The target is the mannose-6-phosphate isomerase type II C-terminal domain-containing protein from a Chloroflexota bacterium.

Target sequence: MAGSSDVTVESALTSTGPSALAEPYLERIAKPWGEELILTRGAHSVVKMLRIRPHCRLSLQYHRHKHESLMLLDGGALLSLGANTRRLRREPLVAGVRRDIRAGMLHRLSAGASGADILEVASRLPGDAEDIVRLADDYGRAPSAESRALSTD

Starting minibinder sequence: MMNLTEVLLRIYARIRKYDPEAARIVVFLLRKMLEKKADKDGNIDLDKAAKAARFLIEQFSGGEMKAFYESLKIALEAVEEMQEEEKKQ

In silico complex, binder last:
Amino acid sequence: MAGSSDVTVESALTSTGPSALAEPYLERIAKPWGEELILTRGAHSVVKMLRIRPHCRLSLQYHRHKHESLMLLDGGALLSLGANTRRLRREPLVAGVRRDIRAGMLHRLSAGASGADILEVASRLPGDAEDIVRLADDYGRAPSAESRALSTD
Amino acid sequence: MMNLTEVLLRIYARIRKYDPEAARIVVFLLRKMLEKKADKDGNIDLDKAAKAARFLIEQFSGGEMKAFYESLKIALEAVEEMQEEEKKQ
């Protein structure tokens, strides 16, 4: 017999309207800009959906070791990407098109008026909390010394 | 043309035999891509469903998420079967 999650999916899909499907996630992580839904984990990678509220943006950041691929699923977002702050380029994400971010590359996602749902497939590394380095953050999570260093030019 | 809910349920049924978690995720993603393309009665062009599955397959063909990639291929096979059923009618 199918488990309780199978019944939930069938009920959601046969109810009024196609938007009733429960969101499948292993873990939901609240963020000041929205949320992350961890969808599944592989041996060496993790799949999550970033849900960014309208007009909100993530920190300007890089990862020491993590690499990731992004794909816009719904809404609209700009990706800022570059080797350093002086070479940071901004471009719209195209729905359904993969964008890769290598370790060490500065990046920031910024959602437009509709917010954004973005699929992320990233490498799975031990010590993830120490992997991220934030250079600027609307929510006060960036170290002051690093923020001051970026503004000295 | 086929009802989007029926399309998604048939895809779910095929994948859940092998990977129930992947079935939920694949169905969720395909719904996100297709629900605004359905008509007022909830019907979708099966060519659009196949295109969505192929698009995802192409984006994940790098191989790091093998079980997920295999489930996307099963989804495409299910849609292709539905397309063939329409041609025989």
């Amino acid at each position: 017999m199918a488990g309780s999650s199978d019944v939930t999916v069938e009920s959601a899909l046969t109810s009024t309207g196609p938007s009733a499907l429960a969101e499948p996630y292993l873990e939901r992580i609240a963020k000041p800009w929205g949320e992350e839904l961890i969808l599944t984990r592989g041996a060496h990678s993790v799949v999550k959906m970033l849900r960014i509220r309208p007009h909100c943006r993530l920190s300007l950041q890089y990862h020491r070791h993590k690499h990731e691929s992004l794909m816009l699923l719904d809404g609209g977002a700009l990706l800022s990407l570059g080797a350093n702050t002086r070479r940071l380029r901004r471009e719209p994400l195209v729905a359904g098109v993969r964008r890769d971010i290598r370790a060490g590359m500065l990046h920031r996602l910024s959602a437009g008026a509709s917010g954004a749902d973005i699929l992320e497939v990233a490498s799975r590394l031990p010590g993830d909390a120490e992997d991220i380095v934030r250079l600027a953050d609307d929510y006060g999570r960036a170290p002051s010394a690093e923020s001051r260093a970026l503004s000295t030019d | 043309m086929m009802n989007l809910t029926e399309v998604l349920l048939r895809i779910y049924a095929r994948i859940r035999k092998y990977d129930p978690e992947a079935a939920r995720i694949v169905v969720f993603l395909l719904r996100k891509m297709l629900e605004k393309k359905a008509d007022k009665d909830g019907n979708i062009d099966l060519d659009k469903a196949a295109k969505a599955a192929r698009f995802l397959i192409e984006q994940f063909s790098g191989g790091e998420m093998k079980a997920f990639y295999e489930s996307l291929k099963i989804a495409l096979e299910a849609v292709e079967e539905m397309q063939e059923e329409e041609k025989k009618q």

All structures and effects on binding here are computed predictions, presumably reasonable but never measured.

The first step, R24->I/L29->Y, seems to hurt predicted binding badly. In the starting binder, R24 on helix 2 hydrogen-bonds to target S5 and lies against target V9, while L29 on the same helix touches target L73. The variant cannot be placed on the target with confidence, so there are no new contacts to show which mutation does the damage. The starting design remains the template, the best design so far and the one on which the next step is made.

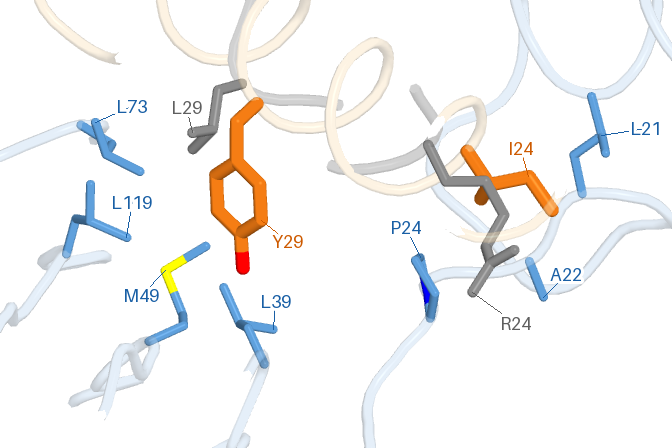
R24->I/L29->Y is shown near target P24, L39, M49 and L73, with old side chains in gray, new ones in orange and target residues in blue. Each close-up shows one of several predicted models, with close polar atoms joined by dashes; some don't hold up in repeat predictions, and the text doesn't count them.

The pair R16->F/I25->A is predicted to underperform the template. Binder R16, on helix 1, forms a salt bridge with target D6, and binder I25, on helix 2, rests against target P24, L39 and T40. Phenylalanine has no charge to offer, and alanine fills much less space than isoleucine. Either loss could matter, but this variant also lacks a reliable pose, and neither mutation is kept.

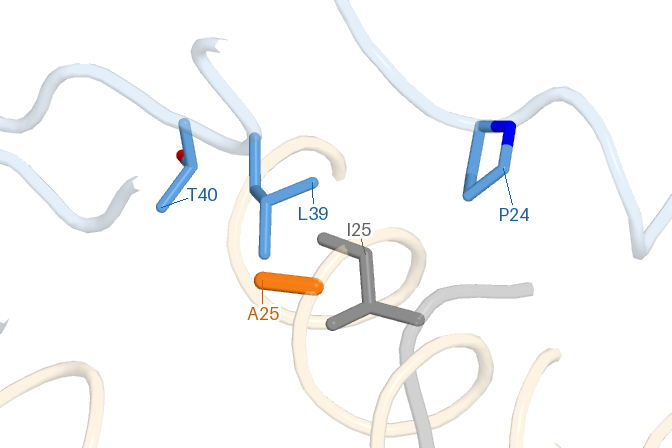
I25->A is shown beside target P24, L39 and T40.

If the binder is mutated by R24->K/M65->F, it is expected to bind the target much more strongly. In the loop after helix 3, binder M65 touches only target V47, whereas F65 reaches target T40, R41, G42 and S45 as well. Binder K24 gives up the hydrogen bond to target S5 and lies against target V9 and P24. A broad, rigid ring covering more surface is a plausible source of the gain, though the two mutations are not tested apart. Both enter the template.

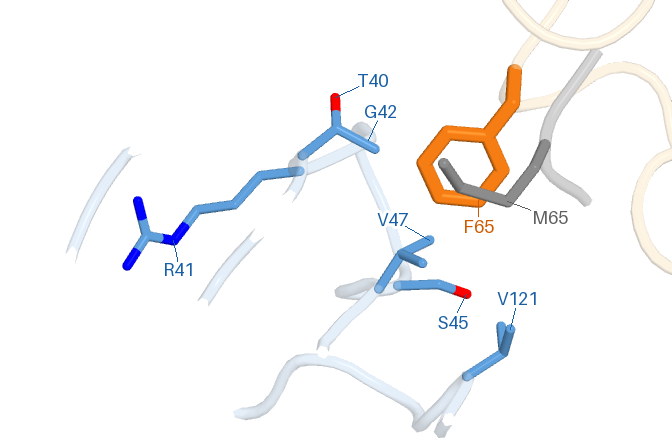
M65->F is shown among target T40, R41, G42, S45 and V47.

With T5->N/K32->Y included, the binder is predicted to fall far behind the template. On helix 1, T5 hydrogen-bonds to the backbone of target L13, while N5 only grazes that residue, and binder L8 and Y12 lose contacts too. On helix 2, Y32 trades the lysine's salt bridge with target D117 for a hydrogen bond to target R51 and contact with target M49. The cost may lie in a loosened helix 1, the missing charge pair, or both. The template stands.

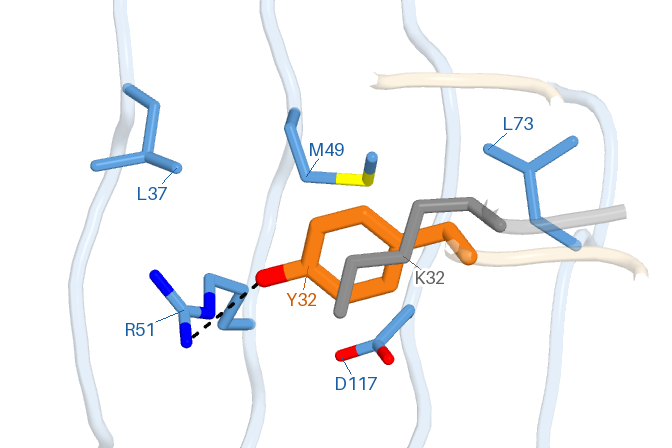
K32->Y is shown with target M49, R51, L73 and D117.

Swapping in K32->I/E64->F leaves a much weaker predicted binder. I32 touches target L73 but cannot pair with target D117. In the binder's loop, E64 hydrogen-bonds to the backbone of target A43, H44 and S45 and to the S45 side chain, whereas F64 merely brushes S45. A carboxylate is well suited to accepting bonds from a loop's backbone amides, and a phenyl ring cannot replace it, which probably contributes to the loss. Both mutations are dropped.

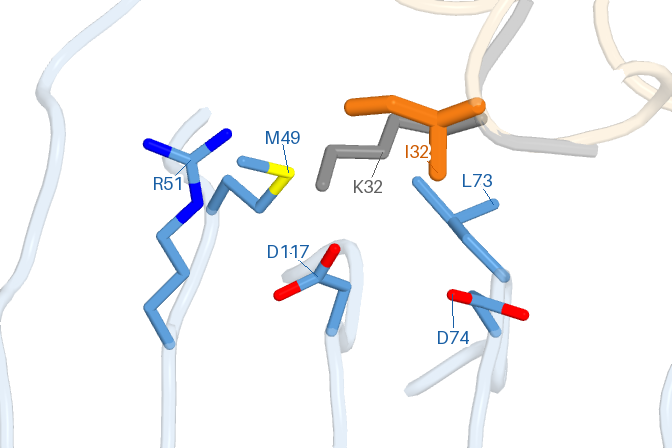
K32->I is shown with target R51, L73, D74 and D117.

The L29->P/E64->H change seems to do severe harm to modelled binding. In the template, binder L29 sits against target L119 and binder E64 holds the target's A43 to S45 stretch. Proline tends to disrupt a helix, and histidine lacks glutamate's negative charge. With no trustworthy pose for the variant, these remain chemical guesses, and the template is unchanged.

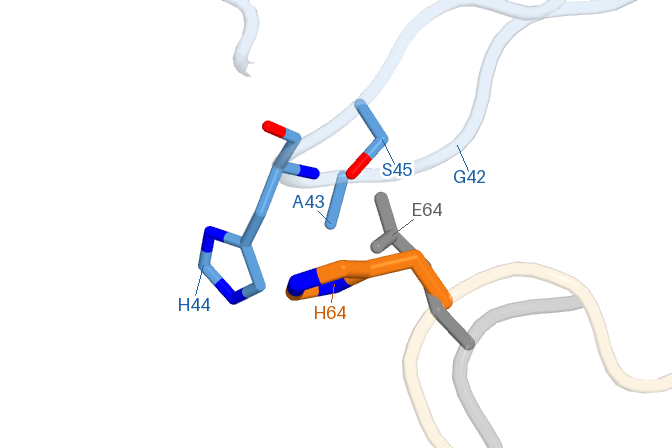
E64->H is shown near target G42, A43, H44 and S45, with the variant laid onto the template's pose.

Set against the template, L8->Y/R16->Y comes out worse in the prediction. Binder L8, on helix 1, touches target L13, but Y8 finds no lasting partner. Binder Y16 still meets target D6, through a hydrogen bond in place of the salt bridge. Binder T5 and Y12 also lose hydrogen bonds, suggesting that helix 1 sits less well, despite some added packing from helix 2. The pair is set aside.

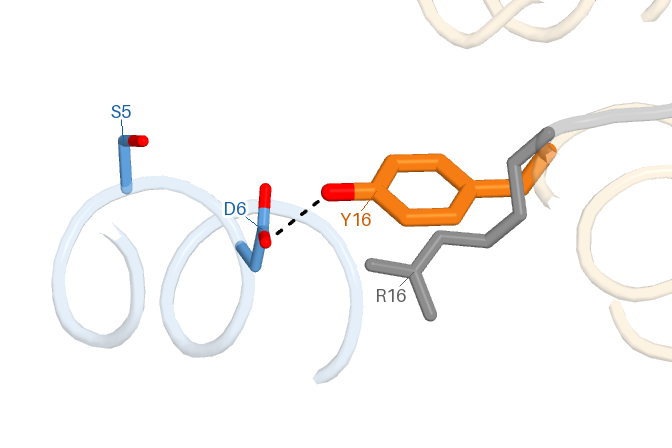
R16->Y is shown next to target S5 and D6.

If the binder carries R16->S/E64->A, it is expected to bind less strongly. The short S16 loses the salt bridge to target D6, and A64 loses the hydrogen bonds to target A43, H44 and S45. Two polar attachments vanish together, so the cost cannot be divided between them. The template keeps R16 and E64.

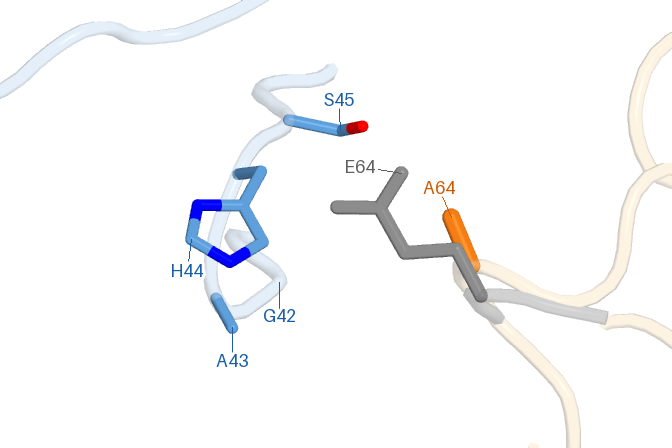
E64->A is shown beside target G42, A43, H44 and S45.

With F55->Q/S61->K included, the binder is predicted to outbind the template. On helix 3, F55 touches target M71, G96 and V97, while Q55 retains only G96. In the binder's loop, S61 has no consistent contact, but K61 hydrogen-bonds through its backbone to target R98, as binder E58 and Q59 now do. Because these bonds use the main chain, the gain may reflect better seating of the end of helix 3. Both mutations are carried forward.

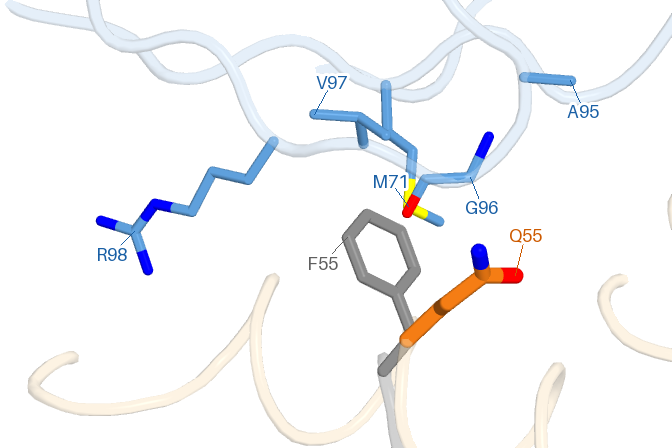
F55->Q is shown with target M71, G96, V97 and R98.

Swapping in Q59->F/F68->I gives a stronger predicted binder. On helix 3, Q59 lies against target M71, L119 and V121, a greasy setting for a polar amide. F59 keeps those contacts and adds packing on target S69, L70 and R98, while giving up a hydrogen bond to the S69 backbone. On helix 4, F68 has no stable contact and I68 only skims target T40. The contacts point toward the ring at 59, although no variant isolates that substitution. Both mutations join the template.

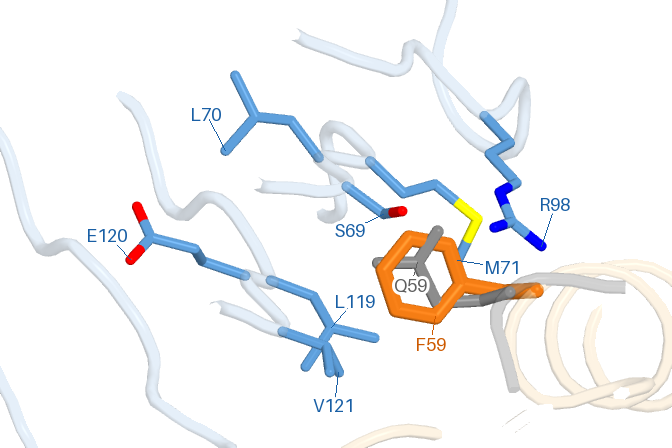
Q59->F is shown among target S69, L70, M71, R98, L119 and V121.

The K32->Q/F59->Y change seems to do almost nothing to predicted binding. By now binder K32 has no salt bridge, and Q32 preserves its packing on target M49 and L73 without placing a positive charge near target R51. Binder Y59 keeps the ring contacts and adds hydrogen bonds to the backbone of target S69 and V121, while binder F60 loses touch with V121. The new bonds may only repay the cost of taking a hydroxyl out of water. The template stays as it is.

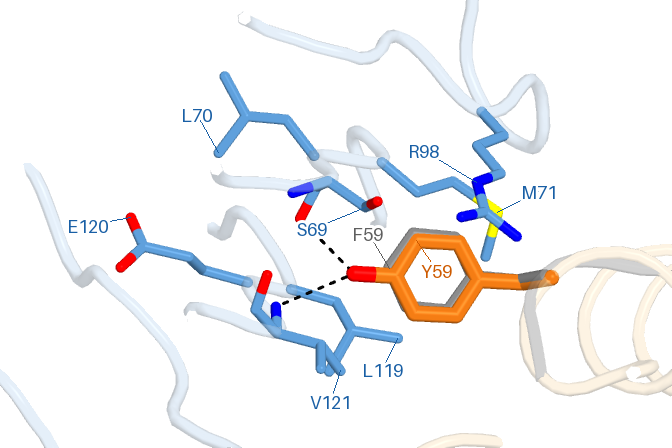
F59->Y is shown among target S69, M71, R98, L119 and V121.

The pair K24->T/F59->S ranks below the template in predicted binding. Binder T24 makes fuller contact with target P24 than the lysine does, but binder S59 scarcely reaches the patch that the ring covers. Binder M33 and L56 also lose contact with target M71. Since tyrosine appears tolerated at 59, the loss of a large side chain there is the likelier cause. Neither mutation is retained.

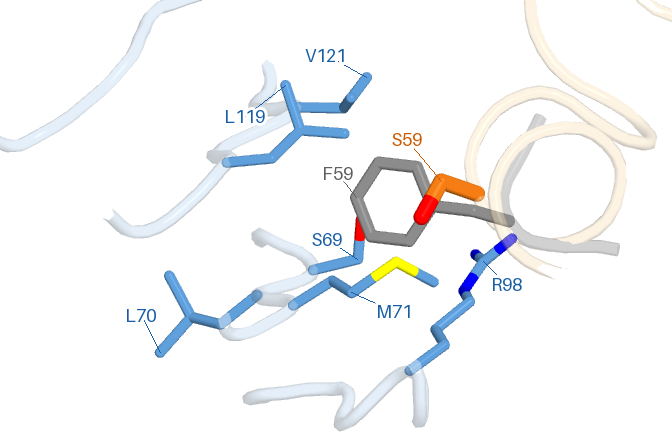
F59->S is shown with target S69, M71, R98, L119 and V121.

If the binder is mutated by I25->Y/L56->W, it is expected to bind far less strongly. Binder Y25 keeps the contacts with target P24, L39 and T40 and adds a hydrogen bond to the L39 backbone. On helix 3, W56 extends the leucine's contact with target M71 to target L73 and L119. These gains do not explain the result. Binder M33 does lose target M71, and binder F60 loses target V47, so the extra bulk may prop the surfaces apart. The template holds.

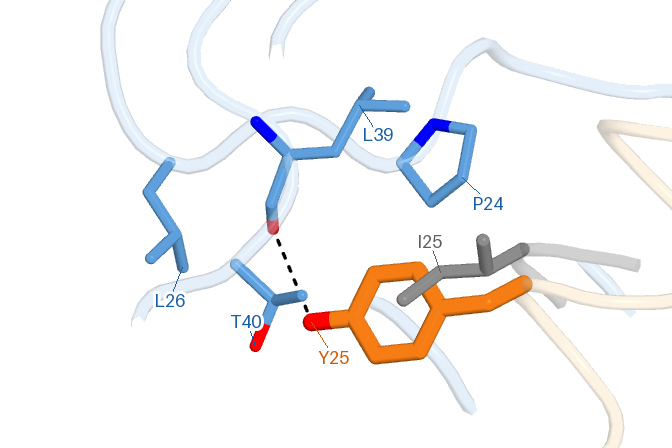
I25->Y is shown beside target P24, L26, L39 and T40.

With K32->M/K36->N included, the binder is predicted to track the template closely. Binder M32 lies against target M49 and L73 as the lysine does, without the like charge near target R51. Further along helix 2, N36 replaces a salt bridge to target D74 with a hydrogen bond. The effects may cancel, or each may be small. The template keeps both lysines.

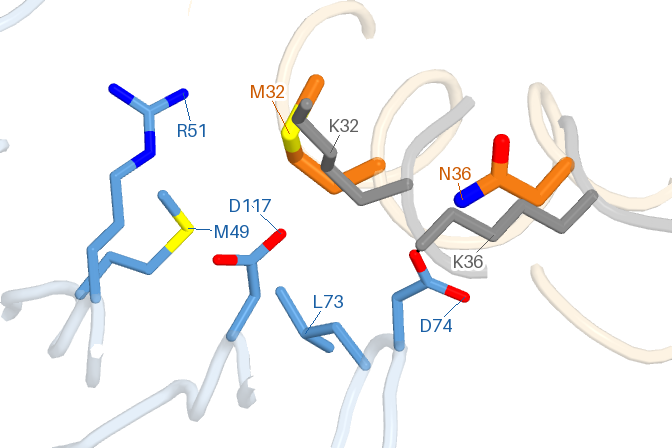
K32->M/K36->N is shown with target M49, R51, L73 and D74.

Swapping in Q55->H/I68->Q leaves an about equally good predicted binder. Binder H55 still touches target G96 and adds a hydrogen bond to its backbone, while binder Q68, like the isoleucine, hardly meets target T40. Binder F59 loses its backbone bond to target R98 and binder F60 its contact with target V121, perhaps offsetting the new bond. These mutations are not adopted.

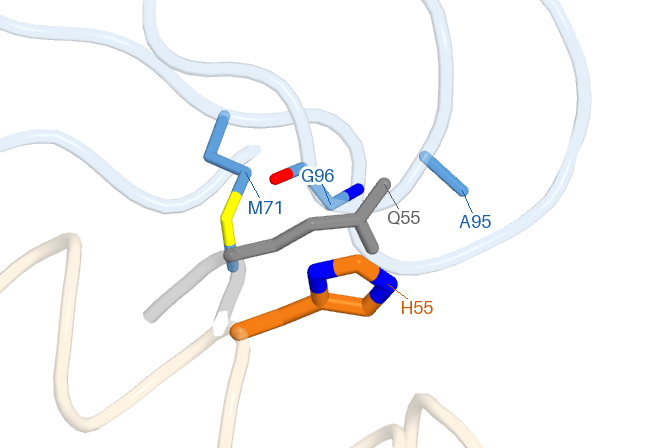
Q55->H is shown near target M71, A95 and G96.

The best design overall is the template carrying R24->K/F55->Q/Q59->F/S61->K/M65->F/F68->I. It is predicted to bind far better than the start, and its interface is modelled with confidence.

Final sequence: MMNLTEVLLRIYARIRKYDPEAAKIVVFLLRKMLEKKADKDGNIDLDKAAKAARQLIEFFKGGEFKAIYESLKIALEAVEEMQEEEKKQ

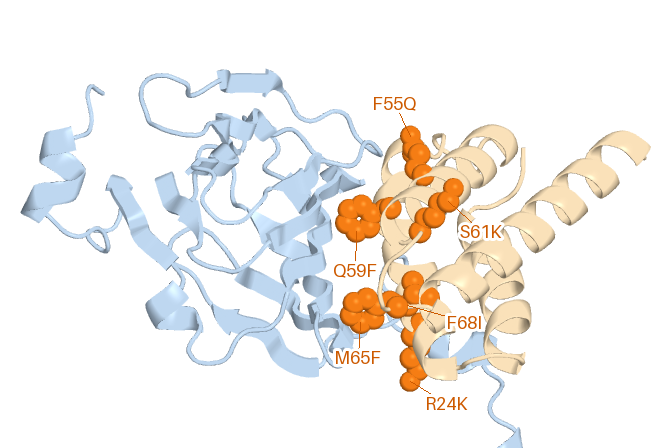
The whole final complex is shown with the target in pale blue, the binder in pale orange and the side chains that differ from the start as orange spheres.

For this target, the predictions favor a binder that lays hydrophobic side chains across the strands and hydrogen-bonds to the neighboring loops. They favor an aromatic ring at binder position 59, phenylalanine or apparently tyrosine, over target M71, L119 and V121, and phenylalanine at binder position 65, against target T40, R41 and V47. Binder I25, F28, L29, M33, L56 and F60 complete the nonpolar face. At its edges, the favored design has E64 holding the backbone of target A43 to S45, and Q55 with K61 near target G96 and R98.

On the final template, binder positions 32 and 36 seem not to need a charge: glutamine or methionine serves at 32, and asparagine at 36. The predictions argue against shrinking binder residue 25 or 59, enlarging 25 and 56 together, placing proline or tyrosine at 29, or replacing E64. Variants that disturb T5, L8 or R16 on helix 1 also fare worse on the earlier templates. Every step changes two residues, so each preference for a single position is an inference, best supported where several variants agree.